# Mutating a minibinder against a bacterial MarR-type protein

The target is a bacterial HTH marR-type domain-containing protein.

Target sequence: MSAVDGAKIWSLNYRVLLSVISCAEGDICALGLESKELFLLAEIDEHPYPAELAAALSMPKATVTLYLKRLEAAGFVRREIDPSDLRRHRLLLTPPGRQAVAKGLALLSAEFNKRLGRLTAAQQTELKNLLEKIL

Starting minibinder: SKFKAKDLLAMNGEEFAKLIEEHSADEAFDIFYVLAKGLILRGPGEDREYFERKIAMMENALEKYREKFSAEDQEAIRGFIQAAKDLLASQ

The two are predicted to dock like this:
């Protein structure tokens, strides 16, 4: 089977990610965002249509629609008519939305780097490579 | 965006400044965003001097071409750059 129990690996990964998000939550909230909203904003450049965005985030479409409504009202996201298909709208980050993404990603990265600082540079590189292999 | 972080990260300061000069205000704004986001996602890693050079590259280009941008867009670009600087300082 496996040399290490998958349930243990899953639990460790989950707890590390929860710790990072929890520690950064106050700073992300100060940007006017919930953590899930930050993750949604960060994916818009690559997935500018709500259905594709929902799939990329593994979120129900109705949940994505609700978040997008709030984010539009808050001025982080807008819609434009898709120049390649005038029957569709695509999502765009506003300048404030782009600023929130940059700041939020930097906050999460900084918090995760505290965990990575427990590892040597070689171990960090190995971790990155191993995670890429199991994606 | 028609700009790729990989390509922007490979530029030196002269190439980047020329790119900002040659593009519209909206496109140049997107260039700053794409570079800053790409730099943040790459992180300082083992090459802090490279990271610092890219921050300086963005700061220098903004200073040189600030009149291209509205005050609001200038502030947003400064925010992109500051996010990268904050990440570096957290190391």
């Amino acid at each position: 089977m496996s040399a290490v129990d998958g349930a243990k690996i899953w639990s460790l990964n989950y707890r590390v990610l929860l710790s990072v998000i929890s520690c950064a939550e106050g700073d992300i909230c100060a940007l006017g965002l919930e953590s899930k909203e930050l993750f949604l904003l960060a994916e818009i450049d690559e997935h500018p249509y709500p259905a594709e965005l929902a799939a990329a985030l593994s979120m129900p479409k109705a949940t994505v629609t609700l978040y997008l409504k709030r984010l539009e009202a808050a001025g982080f996201v807008r819609r434009e008519i898709d120049p390649s298909d005038l029957r569709r709208h695509r999502l765009l980050l506003t300048p404030p939305g782009r600023q929130a993404v940059a700041k939020g990603l930097a906050l999460l990265s900084a918090e995760f780097n505290k965990r990575l600082g427990r590892l040597t540079a070689a171990q960090q590189t190995e971790l990155k490579n191993l995670l890429e292999k199991i994606l | 965006s028609k700009f790729k972080a990989k390509d922007l990260l490979a530029m030196n300061g002269e190439e980047f400044a020329k790119l900002i000069e040659e593009h519209s205000a909206d496109e140049a704004f997107d260039i700053f965003y794409v570079l800053a986001k790409g730099l943040i996602l790459r992180g300082p890693g083992e090459d802090r001097e490279y990271f610092e050079r890219k921050i300086a590259m963005m700061e220098n280009a903004l200073e040189k071409y600030r009149e291209k941008f509205s005050a609001e867009d200038q502030e947003a670009i400064r925010g992109f750059i500051q996010a990268a600087k904050d990440l570096l300082a957290s190391q």

Every structure and outcome here is a computed prediction, with no laboratory measurement behind it.

1. What happens with isoleucine in place of the binder's Phe29 and lysine in place of Ile40? The design ranks far lower and has no reliable pose. Both positions sit in the binder's third helix, where Phe29 rests on target Pro95 and Ile40 on target Ala102, Leu105 and Ala106. A charge on that nonpolar patch is plausibly costly, though either mutation could be responsible.

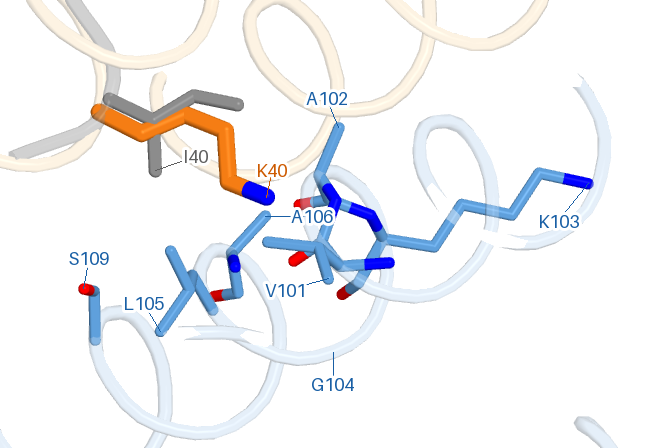
Lysine (orange) in place of Ile40 (gray), overlaid on the earlier pose, with target residues in blue, including Ala102, Leu105 and Ala106. In every panel, a dashed line is a polar contact in that particular model; a bond that most other predictions lack is treated as absent in the text.

2. How does tyrosine in place of Ile40 fare alone? The modelled interaction gets much weaker, and the binder can no longer be placed with confidence. Isoleucine offers compact hydrocarbon to the target's two alanines and leucine. A long ring with a polar tip probably fits that surface poorly.

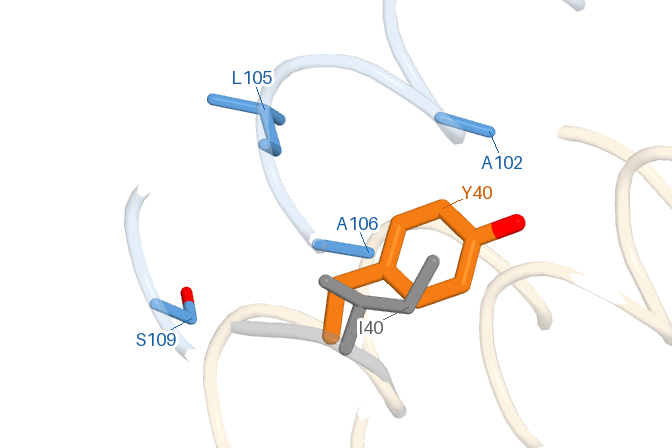
Tyrosine in place of Ile40, overlaid on the earlier pose, near target Ala102, Leu105, Ala106 and Ser109.

3. What about methionine in place of Leu87, in the binder's fifth helix? It ranks lower. Leucine lies against target Ser109 and Ala110, while methionine keeps Ser109 and trades Ala110 for Ala106. Elsewhere, binder Tyr33 reaches target Leu93 and Val101, and binder Glu46 hydrogen-bonds to target Thr125. These gains leave the drop hard to explain, though branched leucine may simply fit better.

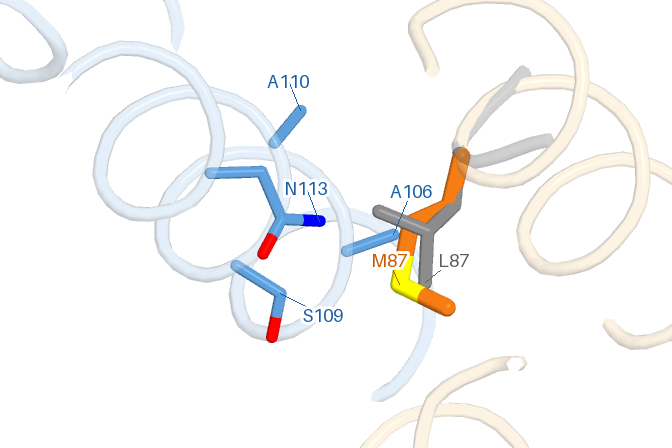
Methionine in place of Leu87, with target Ala106, Ser109, Ala110 and Asn113.

4. What comes of leucine in place of Tyr33 and phenylalanine in place of Ala83? The design falls far down the ranking, with no dependable pose. Tyr33, in the third helix, had covered target Arg98, and Ala83, in the fifth, had nestled against target Ala102 and Lys103. Losing one ring could leave a gap and adding the other could crowd the helices, but the effects cannot be separated.

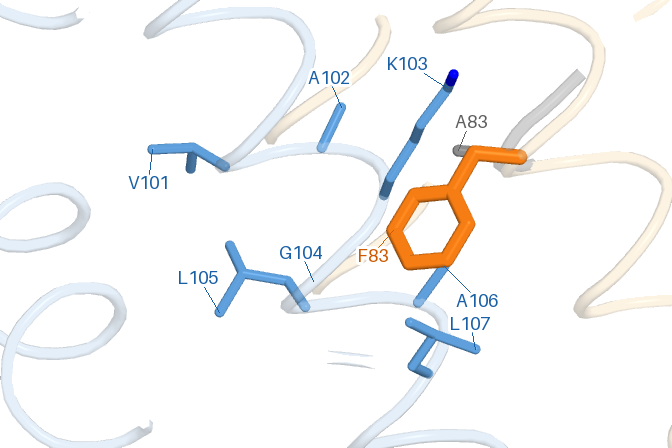
Phenylalanine in place of Ala83, overlaid on the earlier pose, beside target residues Val101 through Leu107.

5. How do tyrosine in place of Lys37 and glutamine in place of Ser90 perform? The modelled interaction becomes much weaker, and the pose is uncertain. Lys37, in the third helix, does three jobs on the target: a salt bridge with Asp45, a hydrogen bond to the Ala42 backbone and packing against Leu105. Ser90 only grazes target Ala110, so losing the lysine is the likelier cause.

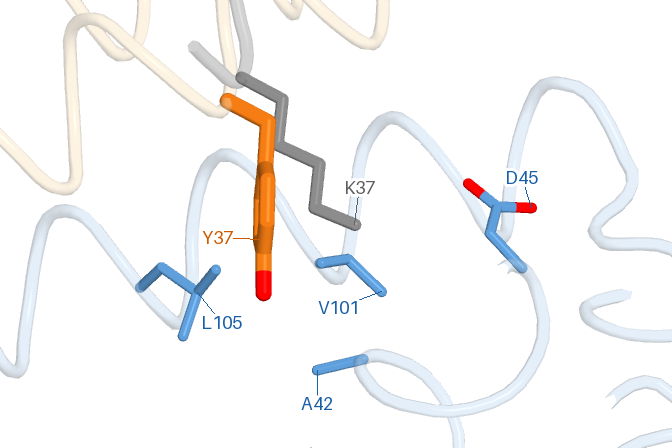
Tyrosine in place of Lys37, with target Ala42, Asp45, Val101 and Leu105.

6. And glutamate in place of Asp30, with methionine in place of Ile40? This pair ranks far lower, and no convincing pose emerges. Asp30, in the third helix, had formed a salt bridge with target Arg98. Glutamate keeps the charge and methionine stays nonpolar, but both are longer than what they replace, so geometry may be the trouble at either site.

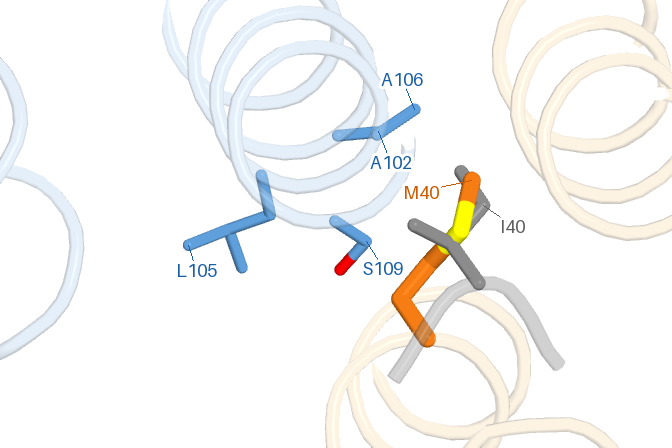
Methionine in place of Ile40, with target Ala102, Leu105, Ala106 and Ser109.

7. What is the effect of lysine in place of the binder's Glu46 and tyrosine in place of Leu87? The modelled interaction gets weaker. Glu46, in a loop, had touched target Ala121, whereas lysine finds no lasting partner. Tyrosine keeps target Ser109 and Ala110, adds Ala106 and hydrogen-bonds to Asn113. Binder Gln91 also bonds to Asn113, and Tyr33 reaches target Val101. More contacts evidently need not raise the rank, and neither mutation can be singled out.

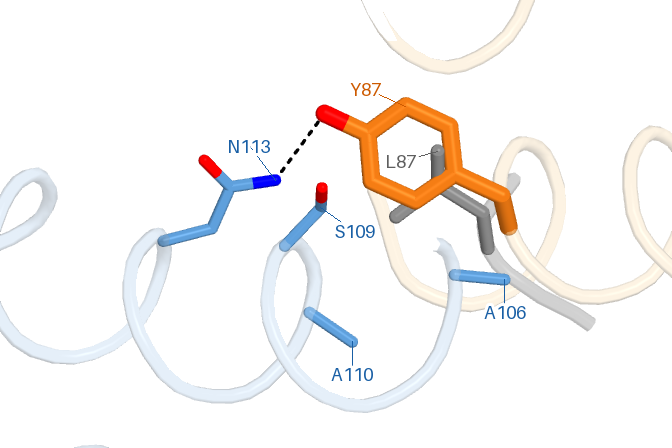
Tyrosine in place of Leu87, with target Ala106, Ser109, Ala110 and Asn113.

8. What does glutamate in place of Phe80 do? The rank drops sharply, and the binding pose becomes unreliable. From the fifth helix, Phe80 leans on target Arg98 and Gln99. An acid might seem a natural partner for arginine, but these long polar side chains also have hydrocarbon stems, and the result suggests that nonpolar cover is what counts here.

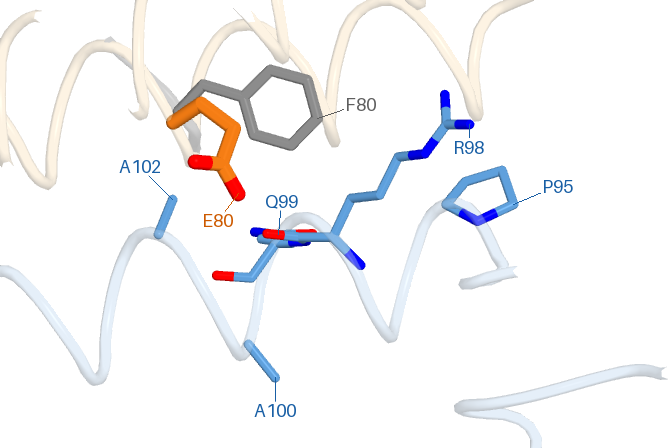
Glutamate in place of Phe80, overlaid on the earlier pose, near target Pro95, Arg98, Gln99 and Ala102.

9. How about serine in place of Ile40 and phenylalanine in place of Ser90? The design ranks much lower, without a trustworthy pose. Small, polar serine would leave target Ala102, Leu105 and Ala106 largely uncovered. That is a reasonable explanation, although the new ring at position 90, near target Ala110, may contribute.

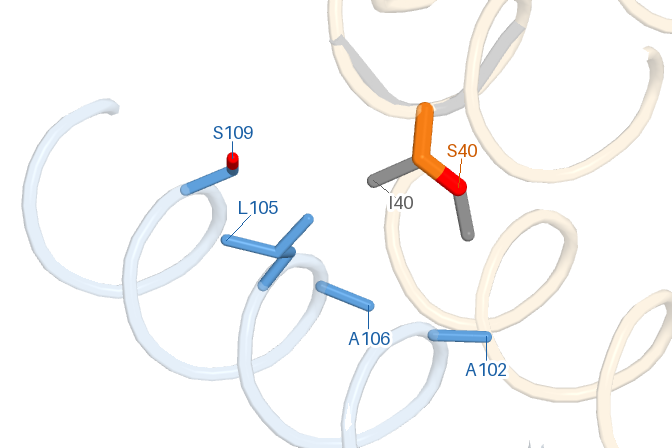
Serine in place of Ile40, overlaid on the earlier pose, near target Ala102, Leu105, Ala106 and Ser109.

10. What follows from phenylalanine in place of the binder's Leu41? The modelled interaction gets far weaker, leaving the binder's placement in doubt. This third-helix leucine had met target Leu105. Both side chains are hydrophobic, so the ring's greater size or flat shape is the probable problem.

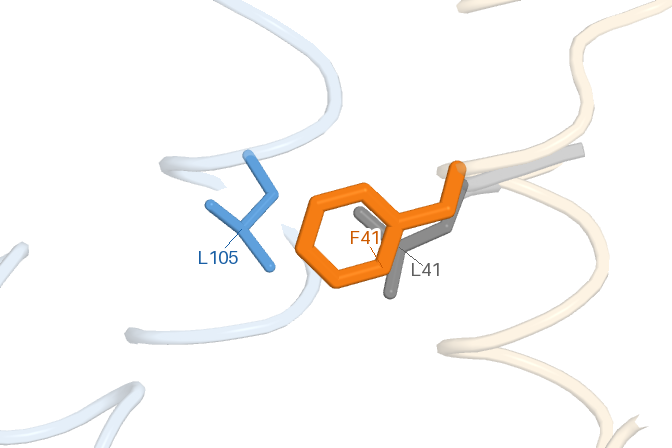
Phenylalanine in place of the binder's Leu41, with target Leu105.

11. Where do glutamate in place of Lys37 and asparagine in place of Ala76 leave the design? It ranks far lower, with no settled pose. Glutamate would face target Asp45 with a like charge and could not donate lysine's hydrogen bond to Ala42. Ala76, in the fifth helix, only brushes target Pro95 and Gln99, making the charge reversal the stronger suspect.

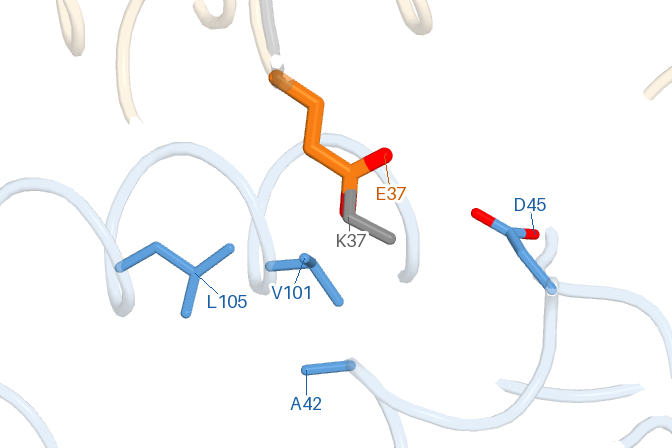
Glutamate in place of Lys37, overlaid on the earlier pose, near target Ala42, Asp45, Val101 and Leu105.

12. What happens with methionine in place of Phe80? It ranks far higher and becomes the best design so far. Methionine keeps the contact with target Arg98 and exchanges Gln99 for Ala102. Meanwhile, binder Tyr33 gains target Asp45, Leu93 and Val101. A flexible nonpolar chain may let the helices settle together better than a rigid ring does, while preserving the cover that glutamate probably could not supply.

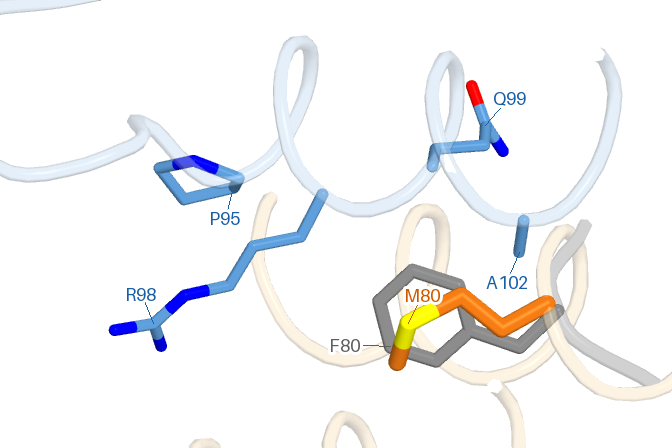
Methionine in place of Phe80, with target Pro95, Arg98, Gln99 and Ala102.

13. With Met80 carried forward, what do alanine in place of Asp30 and lysine in place of Glu72 do? The rank is about the same, and neither is kept. Alanine gives up the salt bridge and scarcely reaches target Arg98, while position 72, in the fifth helix, loses a faint contact with target Pro96. The salt bridge appears dispensable in this setting.

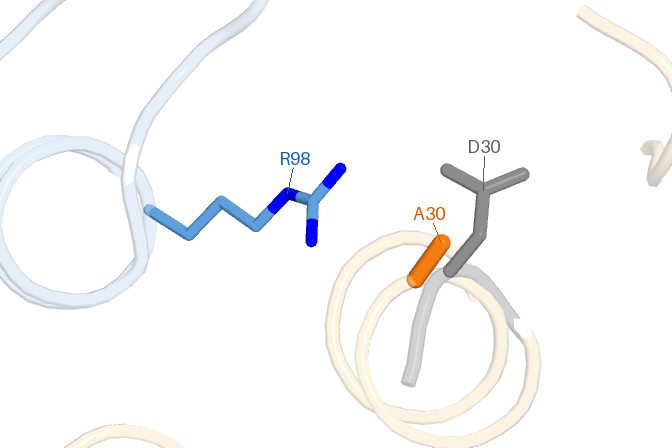
Alanine in place of Asp30, with target Arg98.

14. And tyrosine in place of Asp30, with leucine in place of Ile40? The modelled interaction is essentially unchanged, so the best design so far stands. Tyrosine replaces the salt bridge with packing on target Asp45 and Arg98. Leucine holds target Ala102 and Ala106, but both it and binder Lys37 lose touch with target Leu105. The swaps may each be tolerated, or they may offset one another.

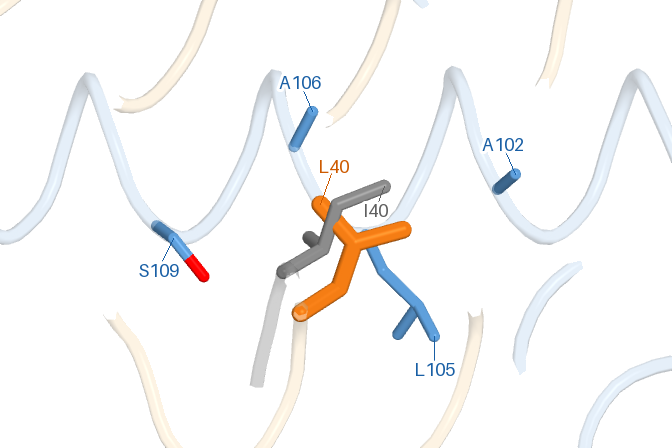
Leucine in place of Ile40, with target Ala102, Leu105, Ala106 and Ser109.

15. How does tyrosine in place of Lys37 fare alongside glutamate in place of Ala76? The design ranks far lower, and its pose cannot be trusted. Lysine's bonds to target Asp45 and Ala42 are again at stake, and a charge replaces an alanine that now rests on target Pro95. Every replacement of Lys37 has come with a large drop, which points to the lysine, though each had a companion mutation.

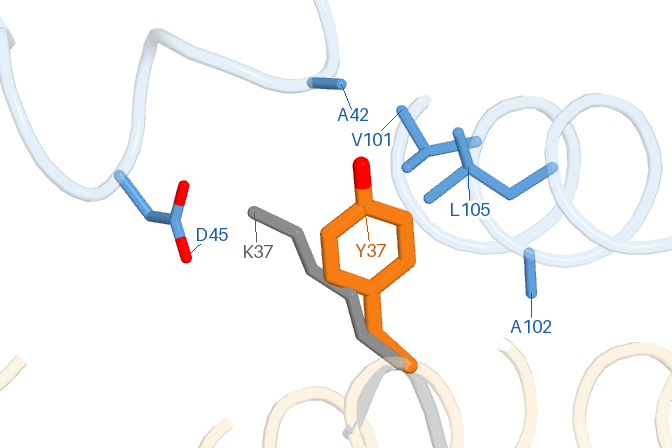
Tyrosine in place of Lys37, overlaid on the earlier pose, near target Ala42, Asp45, Val101 and Leu105.

16. What about glutamate in place of Asp73, in the fifth helix? The modelled interaction gets stronger, making this the best design so far. Either acid only skims target Pro95, but the neighboring binder residue Glu72 now settles against target Pro96. The benefit may be indirect, since glutamate generally suits a helix better than aspartate does.

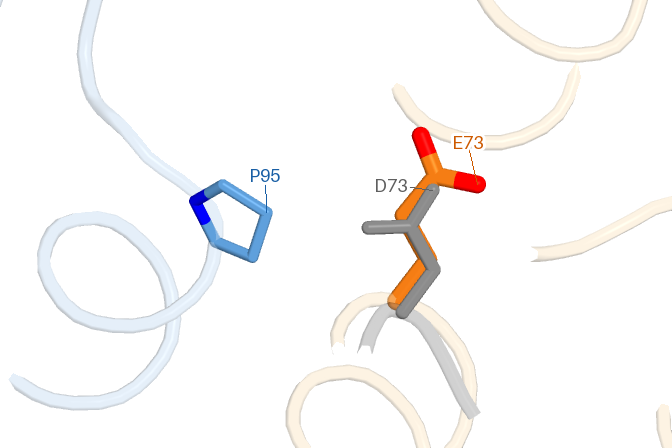
Glutamate in place of Asp73, with target Pro95.

17. On the design with Glu73 and Met80, what does aspartate in place of Ala83 do? It ranks much lower, and no clear pose remains. Alanine's methyl group had tucked against target Ala102 and Lys103. Despite that nearby lysine, there may be too little room for a larger group, or too little water for a charged one. Crowding would also fit the earlier result with phenylalanine.

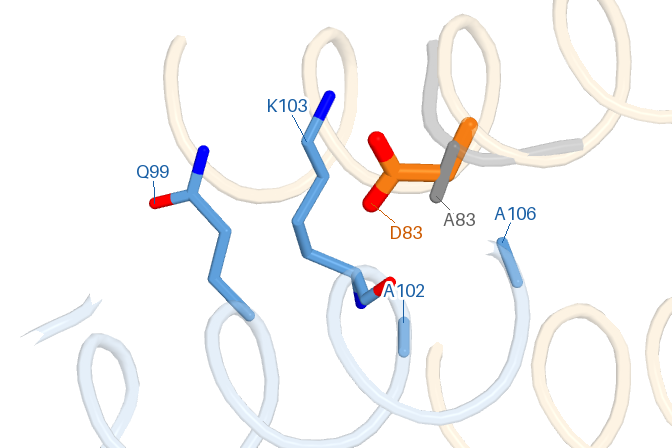
Aspartate in place of Ala83, with target Gln99, Ala102, Lys103 and Ala106.

18. What comes of leucine in place of Phe29 and methionine in place of Ala84? The pair ranks higher, and both join the best design so far. Leucine touches target Pro95 and Arg98, as phenylalanine did in the preceding best design, while position 84, in the fifth helix, has no persistent target contact before or after. Binder Asp30 gains packing on Arg98 and Ser90 on target Ala110, while Lys37 loses target Leu105. These small shifts do not reveal which mutation helps.

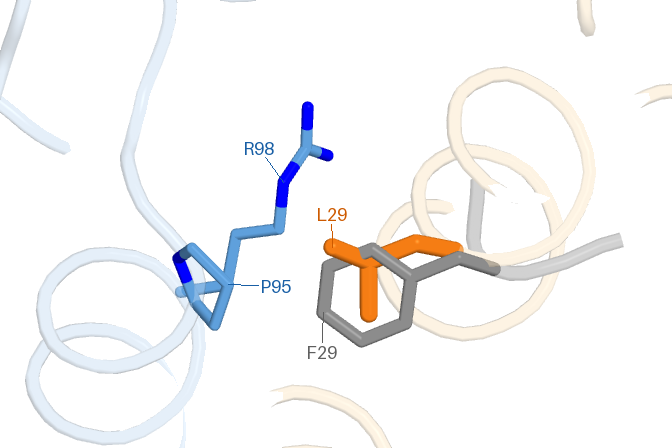
Leucine in place of Phe29, with target Pro95 and Arg98.

19. How do lysine in place of Ser1 and phenylalanine in place of Ile40 perform? The modelled interaction gets weaker. Ser1, in the binder's opening loop, had lain against target Asp45 with a backbone-to-backbone hydrogen bond, and lysine keeps no stable contact. Phenylalanine retains target Leu105 and reaches Ser109 but leaves Ala102 and Ala106, while binder Leu87 loses target Ala110. The ring may be too bulky, though the lost bond could matter too.

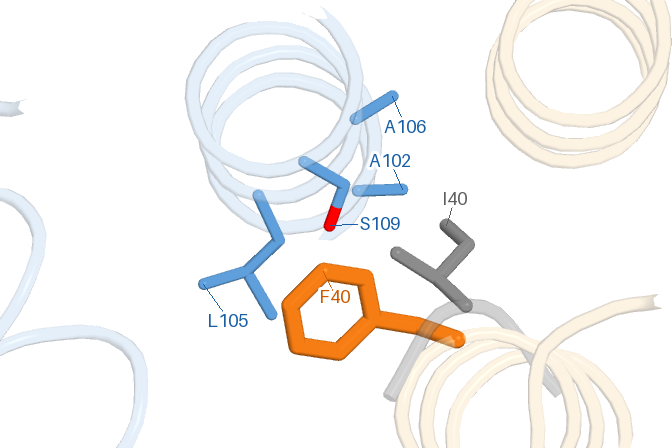
Phenylalanine in place of Ile40, with target Ala102, Leu105, Ala106 and Ser109.

The best design overall comes from trial 18 and carries Leu29, Glu73, Met80 and Met84. It ranks far higher than the start, with a confidently predicted interface.

Final sequence: SKFKAKDLLAMNGEEFAKLIEEHSADEALDIFYVLAKGLILRGPGEDREYFERKIAMMENALEKYREKFSAEEQEAIRGMIQAMKDLLASQ

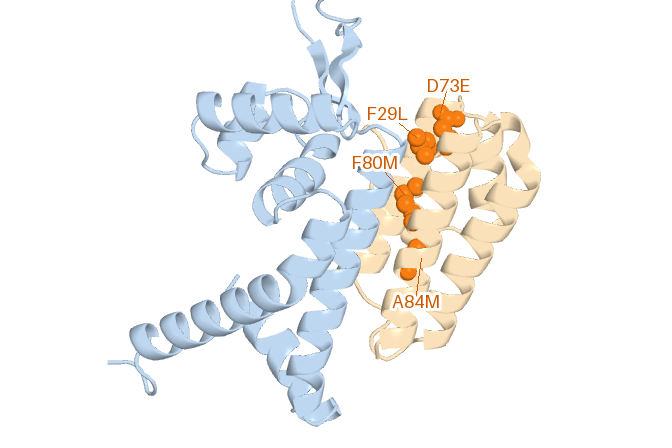
The final complex, with the target in pale blue, the binder in pale orange and side chains that differ from the start as orange spheres.

For this target, the predictions favor modestly sized nonpolar side chains along its helix from Pro95 to Ala110. On the binder, that means isoleucine, or perhaps leucine, at 40 against target Ala102, Leu105 and Ala106, along with alanine at 83 and leucine at 41 and 87. Methionine at 80, against target Arg98 and Ala102, gives the largest predicted gain. Leucine at 29 suits target Pro95, though its benefit cannot be separated from that of Met84.

Around this core, the predictions favor keeping the binder's Lys37 for target Asp45 and the Ala42 backbone, and Tyr33 for target Asp45, Leu93, Arg98 and Val101. Glutamate at 73 helps at the edge, while position 30 appears able to do without its charge. They disfavor aromatic rings at 40 and 41, and acids at 80 and 83, even with a positive target residue close by.